Substitutions in a minibinder against 6-carboxy-5,6,7,8-tetrahydropterin synthase

The starting design is a helical minibinder of 92 residues that lays its fourth helix across strands and loops of bacterial 6-carboxy-5,6,7,8-tetrahydropterin synthase. All structures and binding effects here are computed, not measured, and may be mistaken.

Target sequence: MIHLVRKVQFCAAHRLHTDKLSIEENKRVYGICNNENGHGHNYELEVTIAGEVDPITGMVMDLKELKEIIEKEIVDKVDHKNLNFDVDFLEGLVPTAEVVTMKFWEILEDKIPHGKLYRIRLWESSNNVVEFYGN

Starting design: SKELAKKIMKSAKKTLEENRSLFTDEEFDEIYSVAEELLEGVDEETAKKGIKAAKRLDKLRKEHGGNDDLTFIVIEFYAFLRRNGYADLVNQ

Predicted structure:
């Protein structure tokens, strides 16, 4: 079993807030991420495909095709965007790193033509990563 | 809404002021004046100025290692323009 890994970068802005909590609860739960004006992050996205090497081609999957899928389905939709109101698949959701990562999985899962989506990792900063294996 | 768009640009201006030290006097004055023009009204000419300012800010953001406040300002310039009907111009 071989793991192919593609990394891409994008930037986005968000505010963490829910009407399901009081003003004080939002401030306590989200801290500085609840700032009414919002804030920006420089995200790093890692997509891992697991599969076997095709004995004819020597590939698990074409890396150029993987790049194009990630750009079309994810990066073009979130890059330089405000996640609270410029991204259709996040409408009505609190755009935490966890929620964003789970939505990326949901979008990509059925779009991998060879091999299988194994893991997504999303960094909001160099120190913090969210991992998701789809289960 | 127009009220949301004005809040967006006012927030970008405040963040510019808070990060004044990242700019030369010329850079700050040029970018800040574009933000003020956008708040007064948006047409195709001022939208193009907004995009030029955002691209200049994006270059500065990259030079400062992806500074979060500069990232926010860039995105808010683009968000403002999208809210004012210039999404197609932004996406070029």
């Amino acid at each position: 079993m071989i793991h192919l890994v593609r990394k891409v970068q994008f930037c986005a802005a968000h505010r963490l807030h829910t009407d399901k909590l009081s003003i004080e609860e939002n401030k306590r739960v989200y801290g500085i991420c609840n700032n009414e004006n919002g804030h920006g992050h420089n995200y790093e996205l890692e997509v891992t495909i697991a599969g076997e090497v095709d004995p004819i081609t020597g590939m698990v999957m074409d890396l150029k095709e993987l790049k194009e899928i990630i750009e079309k389905e994810i990066v073009d939709k979130v890059d330089h965007k405000n996640l609270n109101f410029d991204v259709d698949f996040l409408e009505g959701l609190v755009p935490t790193a966890e929620v964003v990562t789970m939505k990326f999985w949901e979008i990509l899962e059925d779009k991998i033509p060879h091999g299988k989506l194994y893991r997504i990792r999303l960094w909001e900063s160099s120190n913090n990563v969210v991992e998701f294996y789809g289960n | 809404s127009k009220e949301l768009a004005k809040k967006i640009m006012k927030s970008a201006k405040k963040t510019l002021e808070e990060n004044r030290s990242l700019f030369t006097d010329e850079e700050f004055d040029e970018i800040y004046s574009v933000a003020e023009e956008l708040l007064e009204g948006v047409d195709e000419e001022t939208a193009k100025k907004g995009i030029k300012a955002a691209k200049r800010l994006d270059k500065l953001r990259k030079e400062h290692g992806g500074n979060d406040d500069l990232t926010f300002i860039v995105i808010e310039f683009y968000a403002f323009l999208r809210r004012n009907g210039y999404a197609d111009l932004v996406n070029q």

On binder helix 4, Ile75 nestles between the target's Cys11, Ala12 and Ala13 strand and its His80, Lys81 and Asn82 loop. Along the same helix, Asp68, Thr71 and Phe72 cover the target from Asn37 to Gly40, while Tyr78, Arg82 and Arg83 meet target His80, Lys81, Phe85 and Asp86. Helix 1 leans on target Asn37 and Phe85, and on helix 3, Asp58 and Arg61 hydrogen-bond to target His80 and Asn42 respectively.

Each variant makes substitutions in the parent sequence, the best binder so far, and is compared with it.

1. What does p.Ile75Leu do in helix 4? The variant comes out far behind in the prediction. Leucine keeps target Cys11, Ala12, Ala13 and His80 but loses Lys81 and Asn82, and binder Asp68 leaves target Gly40. The two side chains are equal in size, so the position of the branch probably matters.

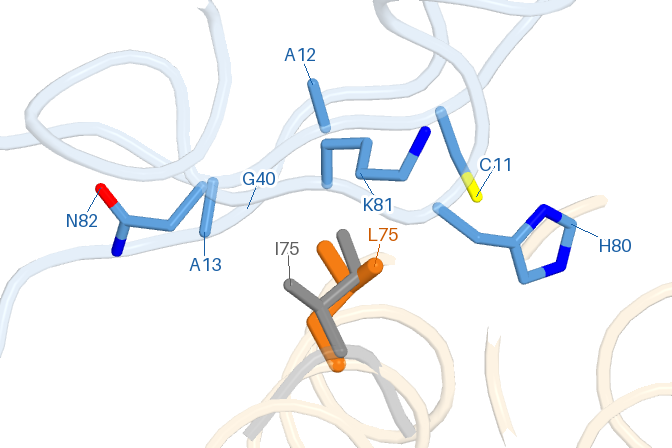
The p.Ile75Leu site, with the old side chain gray, the new one orange and target residues, including Ala13, Lys81 and Asn82, blue. Here and below, any dashes link polar atoms that lie close in one sampled model; the discussion ignores those that don't recur across predictions.

2. How does an aromatic ring fare there, with p.Ile75Tyr? It is predicted to weaken binding greatly. The binder can no longer be placed reliably, so its contacts are unknown. The ring may be too bulky for the space isoleucine fills.

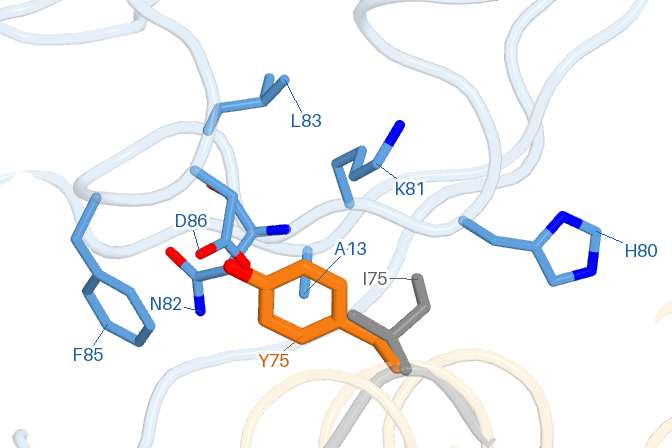
The p.Ile75Tyr variant laid onto the earlier design's pose, near target Ala13, His80, Asn82 and Phe85.

3. What follows from p.Ile75Ala with p.Val90Ala in helix 5? The modelled interaction gets much weaker. Ala75 only grazes target Ala13, His80 and Lys81, and a new contact between binder Arg61 and target Cys11 does not compensate. Binder position 90 has no lasting target contact either way, so an underfilled site at 75 is the likelier cause, though it is not isolated.

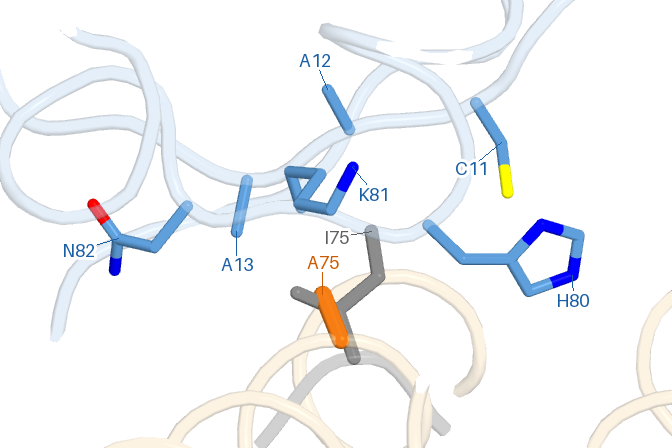
The p.Ile75Ala site between target Cys11 to Ala13 and His80 to Asn82.

4. What about p.Arg82Tyr, further along helix 4? It falls far behind in the prediction. Tyrosine still rests against target Lys81 and removes a close pairing of positive charges, while binder Asp68 gains a hydrogen bond to target Asn42. These contacts do not explain the loss.

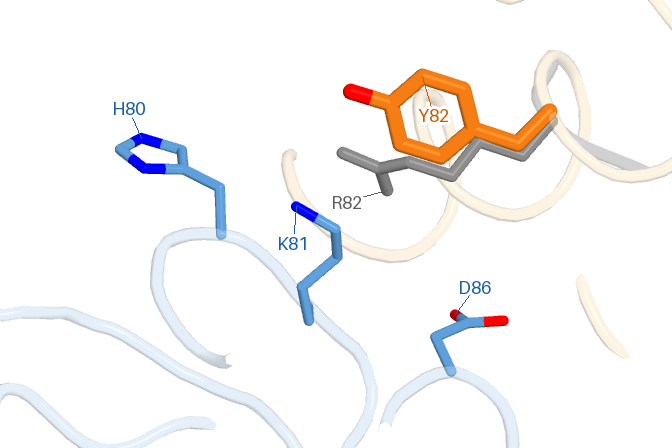
The p.Arg82Tyr site with target His80, Lys81 and Asp86.

5. How do p.Ser11Asn, p.Ile75Trp and p.Ala79Asn act together? They are predicted to weaken binding sharply. In the parent sequence, Ser11 lies against target Asn37 and Ala79 skims target Asp86, but the variant has no dependable placement. Crowding by tryptophan would fit the tyrosine result, although either asparagine could contribute.

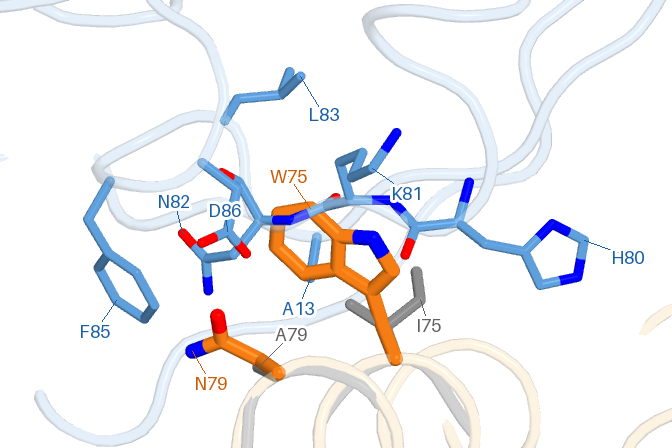
The p.Ile75Trp and p.Ala79Asn substitutions laid onto the earlier design's pose, near target His80, Asn82, Phe85 and Asp86.

6. What happens with p.Asp58Lys, p.Tyr78His and p.Arg82Lys? The modelled interaction becomes far weaker, and its geometry is uncertain. Binder Asp58 and Tyr78 normally hold target His80, with Arg82 against target Lys81. Disturbing them together may loosen the grip on that loop, but no single substitution can be blamed.

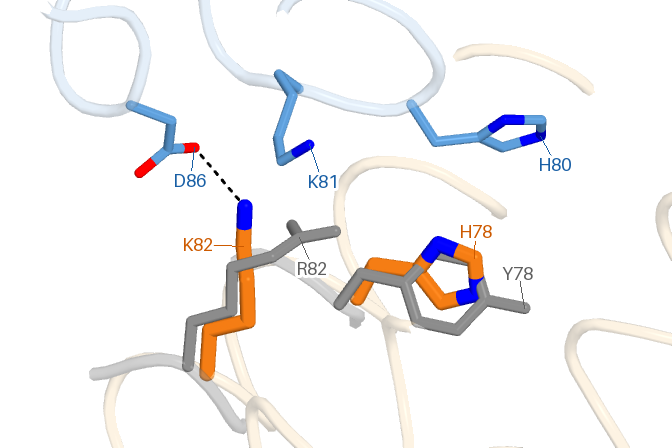
The p.Arg82Lys and p.Tyr78His sites with target His80, Lys81 and Asp86.

7. What does p.Asp68Glu change in helix 4? It is predicted to strengthen binding. Glutamate keeps the contact with target Gly40 and also lies against His41 and hydrogen-bonds to it, plausibly because the extra methylene extends its reach. Binder Thr15 gains a hydrogen bond to target Asn37, while binder Asp58 and Thr71 lose their packing against His80 and Gly40 respectively. This variant becomes the parent sequence.

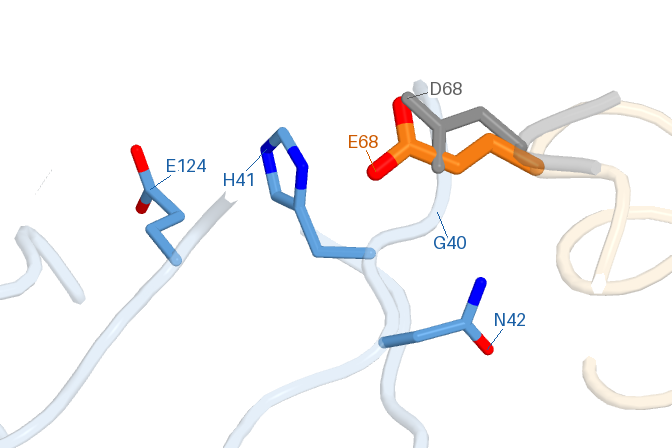
The p.Asp68Glu site with target Gly40, His41, Asn42 and Glu124.

8. Where do p.Glu68Asn, p.Ile75Glu and p.Glu76Ser leave the design? It ends up far behind in the prediction, with no trustworthy pose. The substitutions replace the side chains that hydrogen-bond to target His41 and Asn82 and put a charge where isoleucine packs. Any of these could be costly.

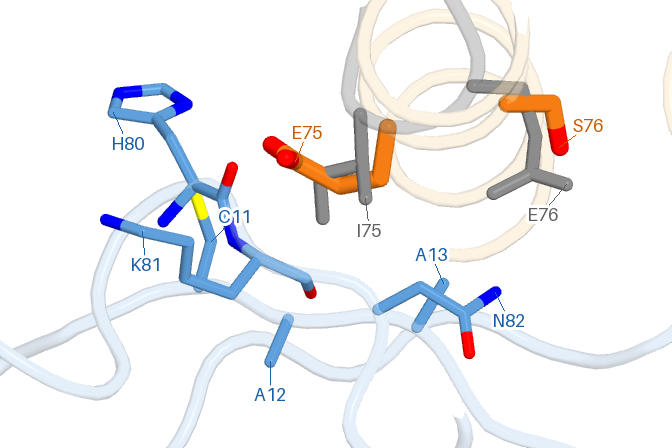
The p.Ile75Glu and p.Glu76Ser sites with target Cys11 to Ala13 and His80 to Asn82.

9. What does reversing a charge with p.Glu68Lys do? The modelled interaction gets weaker. Lysine merely brushes target Gly40 and loses His41 altogether. Unlike glutamate, its charged tip cannot accept a hydrogen bond, which may be what this histidine calls for.

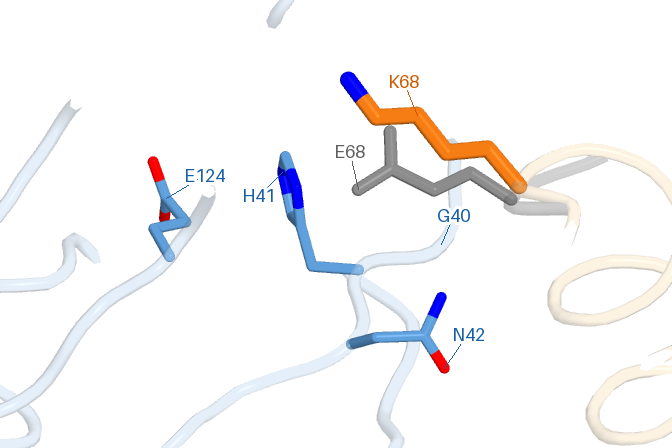
The p.Glu68Lys site with target Gly40, His41, Asn42 and Glu124.

10. And p.Ser11Thr with p.Glu68Arg? The pair is predicted to weaken binding greatly. Arg68 gives up target His41, settling against His39 and hydrogen-bonding to the Gly40 backbone. Thr11 touches target Asn37 without the hydrogen bond that serine makes in the parent sequence, and binder Thr15 loses its own. Those losses seem to outweigh added packing by binder Asp58, Arg61 and Thr71.

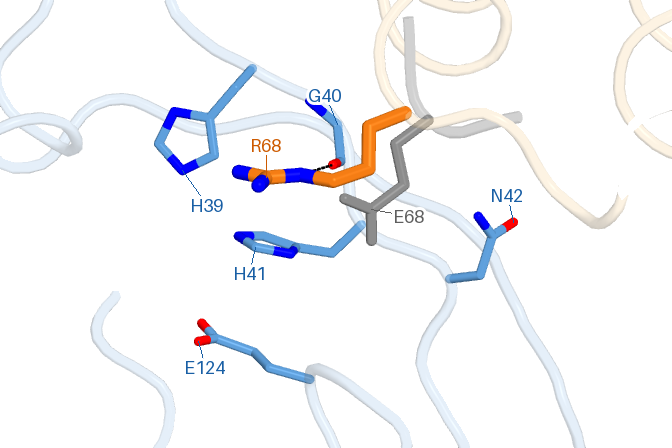
The p.Glu68Arg site with target His39 to Asn42 and Glu124.

11. What comes of p.Ser11Gly with p.Arg83Gln? The variant comes out ahead in the prediction. Gly11 loses serine's hydrogen bond and only skims target Asn37. Binder Arg83 by now makes little contact with target Phe85, and glutamine does the same. The contacts leave the gain unexplained, and both substitutions are carried forward.

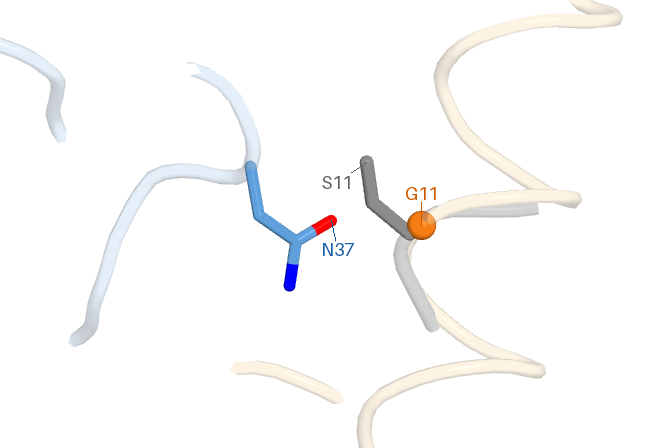
The p.Ser11Gly site beside target Asn37.

12. Does p.Thr15Ser in helix 1 make a difference? Predicted binding stays about level. Serine hardly reaches target Asn37, to which threonine hydrogen-bonds, suggesting that this bond adds little. The parent sequence keeps Thr15.

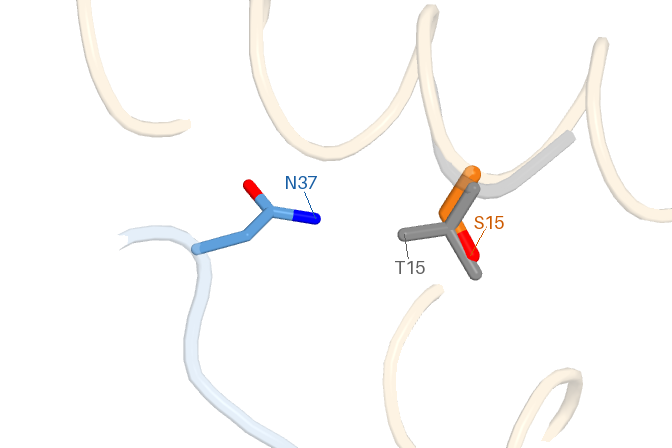
The p.Thr15Ser site beside target Asn37.

13. How do p.Phe72Leu, p.Glu76Gln and p.Ala79Ser play out along helix 4? The modelled interaction gets stronger. Leu72 keeps target Gly38 and His39 while releasing Ala13 and Asn37. Gln76 hydrogen-bonds to target Asn37 in place of Asn82, and Ser79 trades packing against target Phe85 for a hydrogen bond to Asp86. Binder Thr71 regains target Gly40 but loses its bond to Asn42. The smaller leucine may leave room for the new polar pairings, though the effects cannot be separated. All three enter the parent sequence.

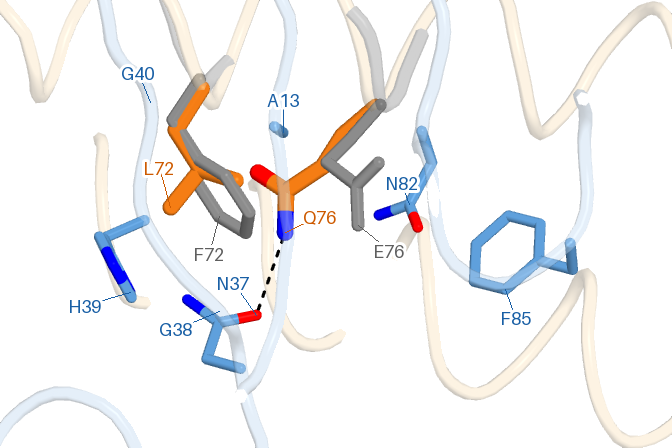
The p.Phe72Leu and p.Glu76Gln sites with target Ala13, Asn37 to Gly40, Asn82 and Phe85.

14. What is the effect of p.Leu4Arg, p.Ala12Gly and p.Asp58Pro? Together they come out far behind in the prediction. In helix 1, position 4 still meets target Phe85 and position 12 still grazes Asn37. Pro58 loses the hydrogen bond to target His80. Binder Arg61 loses its bond to target Asn42, although Thr71 gains one, and binder Arg82 loses a salt bridge to target Asp86. Proline and glycine both tend to destabilize helices, which could explain the wider disturbance.

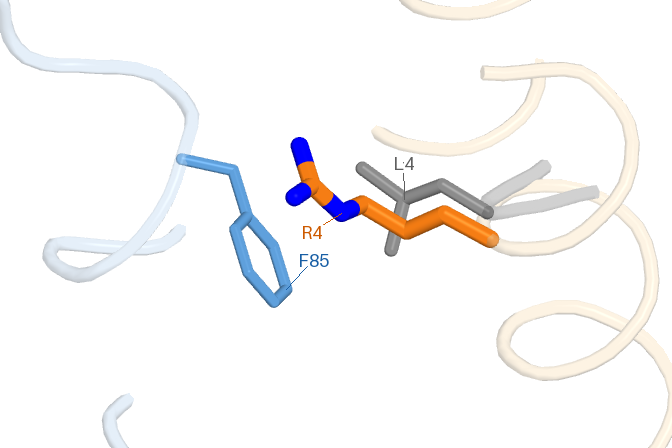
The p.Leu4Arg site beside target Phe85.

15. How does p.Leu4Ile fare with p.Arg61Val? This combination is predicted to weaken binding. Ile4 stays against target Phe85, but Val61 cannot make arginine's hydrogen bond to target Asn42, and binder Thr71 slips off target Gly40. Losing the long polar side chain is a plausible cause, though it is not tested alone.

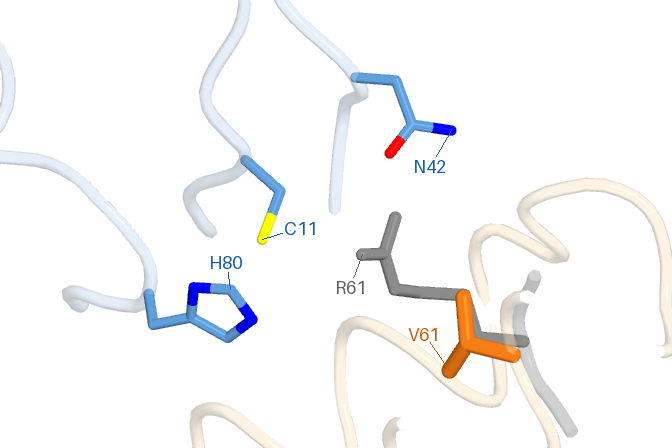
The p.Arg61Val site with target Cys11, Asn42 and His80.

16. What do p.Asp58Glu and p.Ile75Glu bring? The modelled interaction gets much weaker. Both glutamates touch and hydrogen-bond to target His80, and binder Thr71 regains its bond to target Asn42, yet Glu75 loses target Cys11, Lys81 and Asn82. Extra hydrogen bonds probably cannot repay the lost packing and the cost of partly burying a charge.

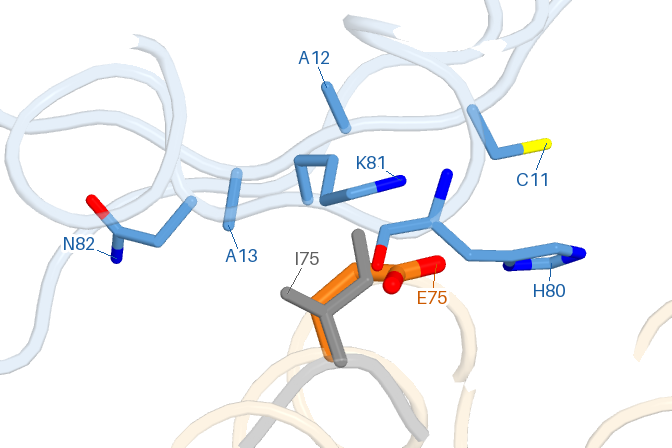
The p.Ile75Glu site with target Cys11 to Ala13 and His80 to Asn82.

17. What about p.Phe23Leu with p.Ile75Val? The variant is roughly even with the parent sequence in the prediction. Binder position 23, in a loop, makes no sustained target contact with either residue. Val75 loses target Cys11 but keeps the rest, including Lys81 and Asn82, and binder Thr71 gains a hydrogen bond to target Asn42. Valine branches at the beta carbon as isoleucine does, which may be why it is tolerated where leucine is not. Neither substitution is kept.

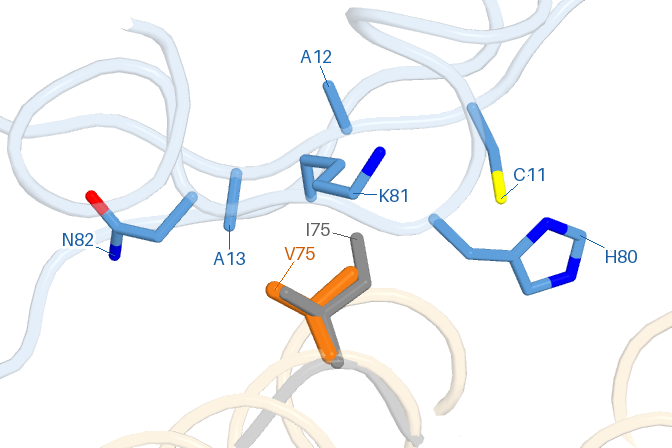
The p.Ile75Val site with target Cys11 to Ala13 and His80 to Asn82.

The best design overall is variant 13, carrying p.Ser11Gly, p.Asp68Glu, p.Phe72Leu, p.Glu76Gln, p.Ala79Ser and p.Arg83Gln. It comes out far ahead of the starting design in the prediction, and its interface is modelled with confidence.

Final design: SKELAKKIMKGAKKTLEENRSLFTDEEFDEIYSVAEELLEGVDEETAKKGIKAAKRLDKLRKEHGGNEDLTLIVIQFYSFLRQNGYADLVNQ

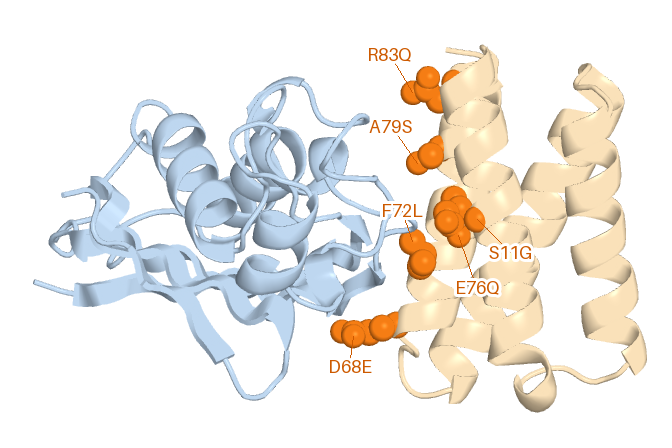
The whole final complex, with the target pale blue, the binder pale orange and side chains that differ from the start as orange spheres.

What does this target want from a binder? The predictions favor a helix with a compact, beta-branched hydrophobic residue at position 75, isoleucine or perhaps valine, between the target's Ala13 strand and His80 loop. At binder position 68 they favor glutamate, which reaches target His41, over the shorter aspartate or a positive side chain. Leu72, Gln76 and Ser79 are favored as a group, with the polar pair bonding to target Asn37 and Asp86, and Gly11 and Gln83 are favored together for less evident reasons.

Around that core, the predictions support keeping binder Arg82 and, less directly, Asp58 and Tyr78 against target His80 and Arg61 against target Asn42. They disfavor leucine or an aromatic, tiny or acidic residue at 75, and possibly proline in helix 3. An added hydrogen bond does not by itself mean stronger predicted binding, especially when the fit at position 75 is lost.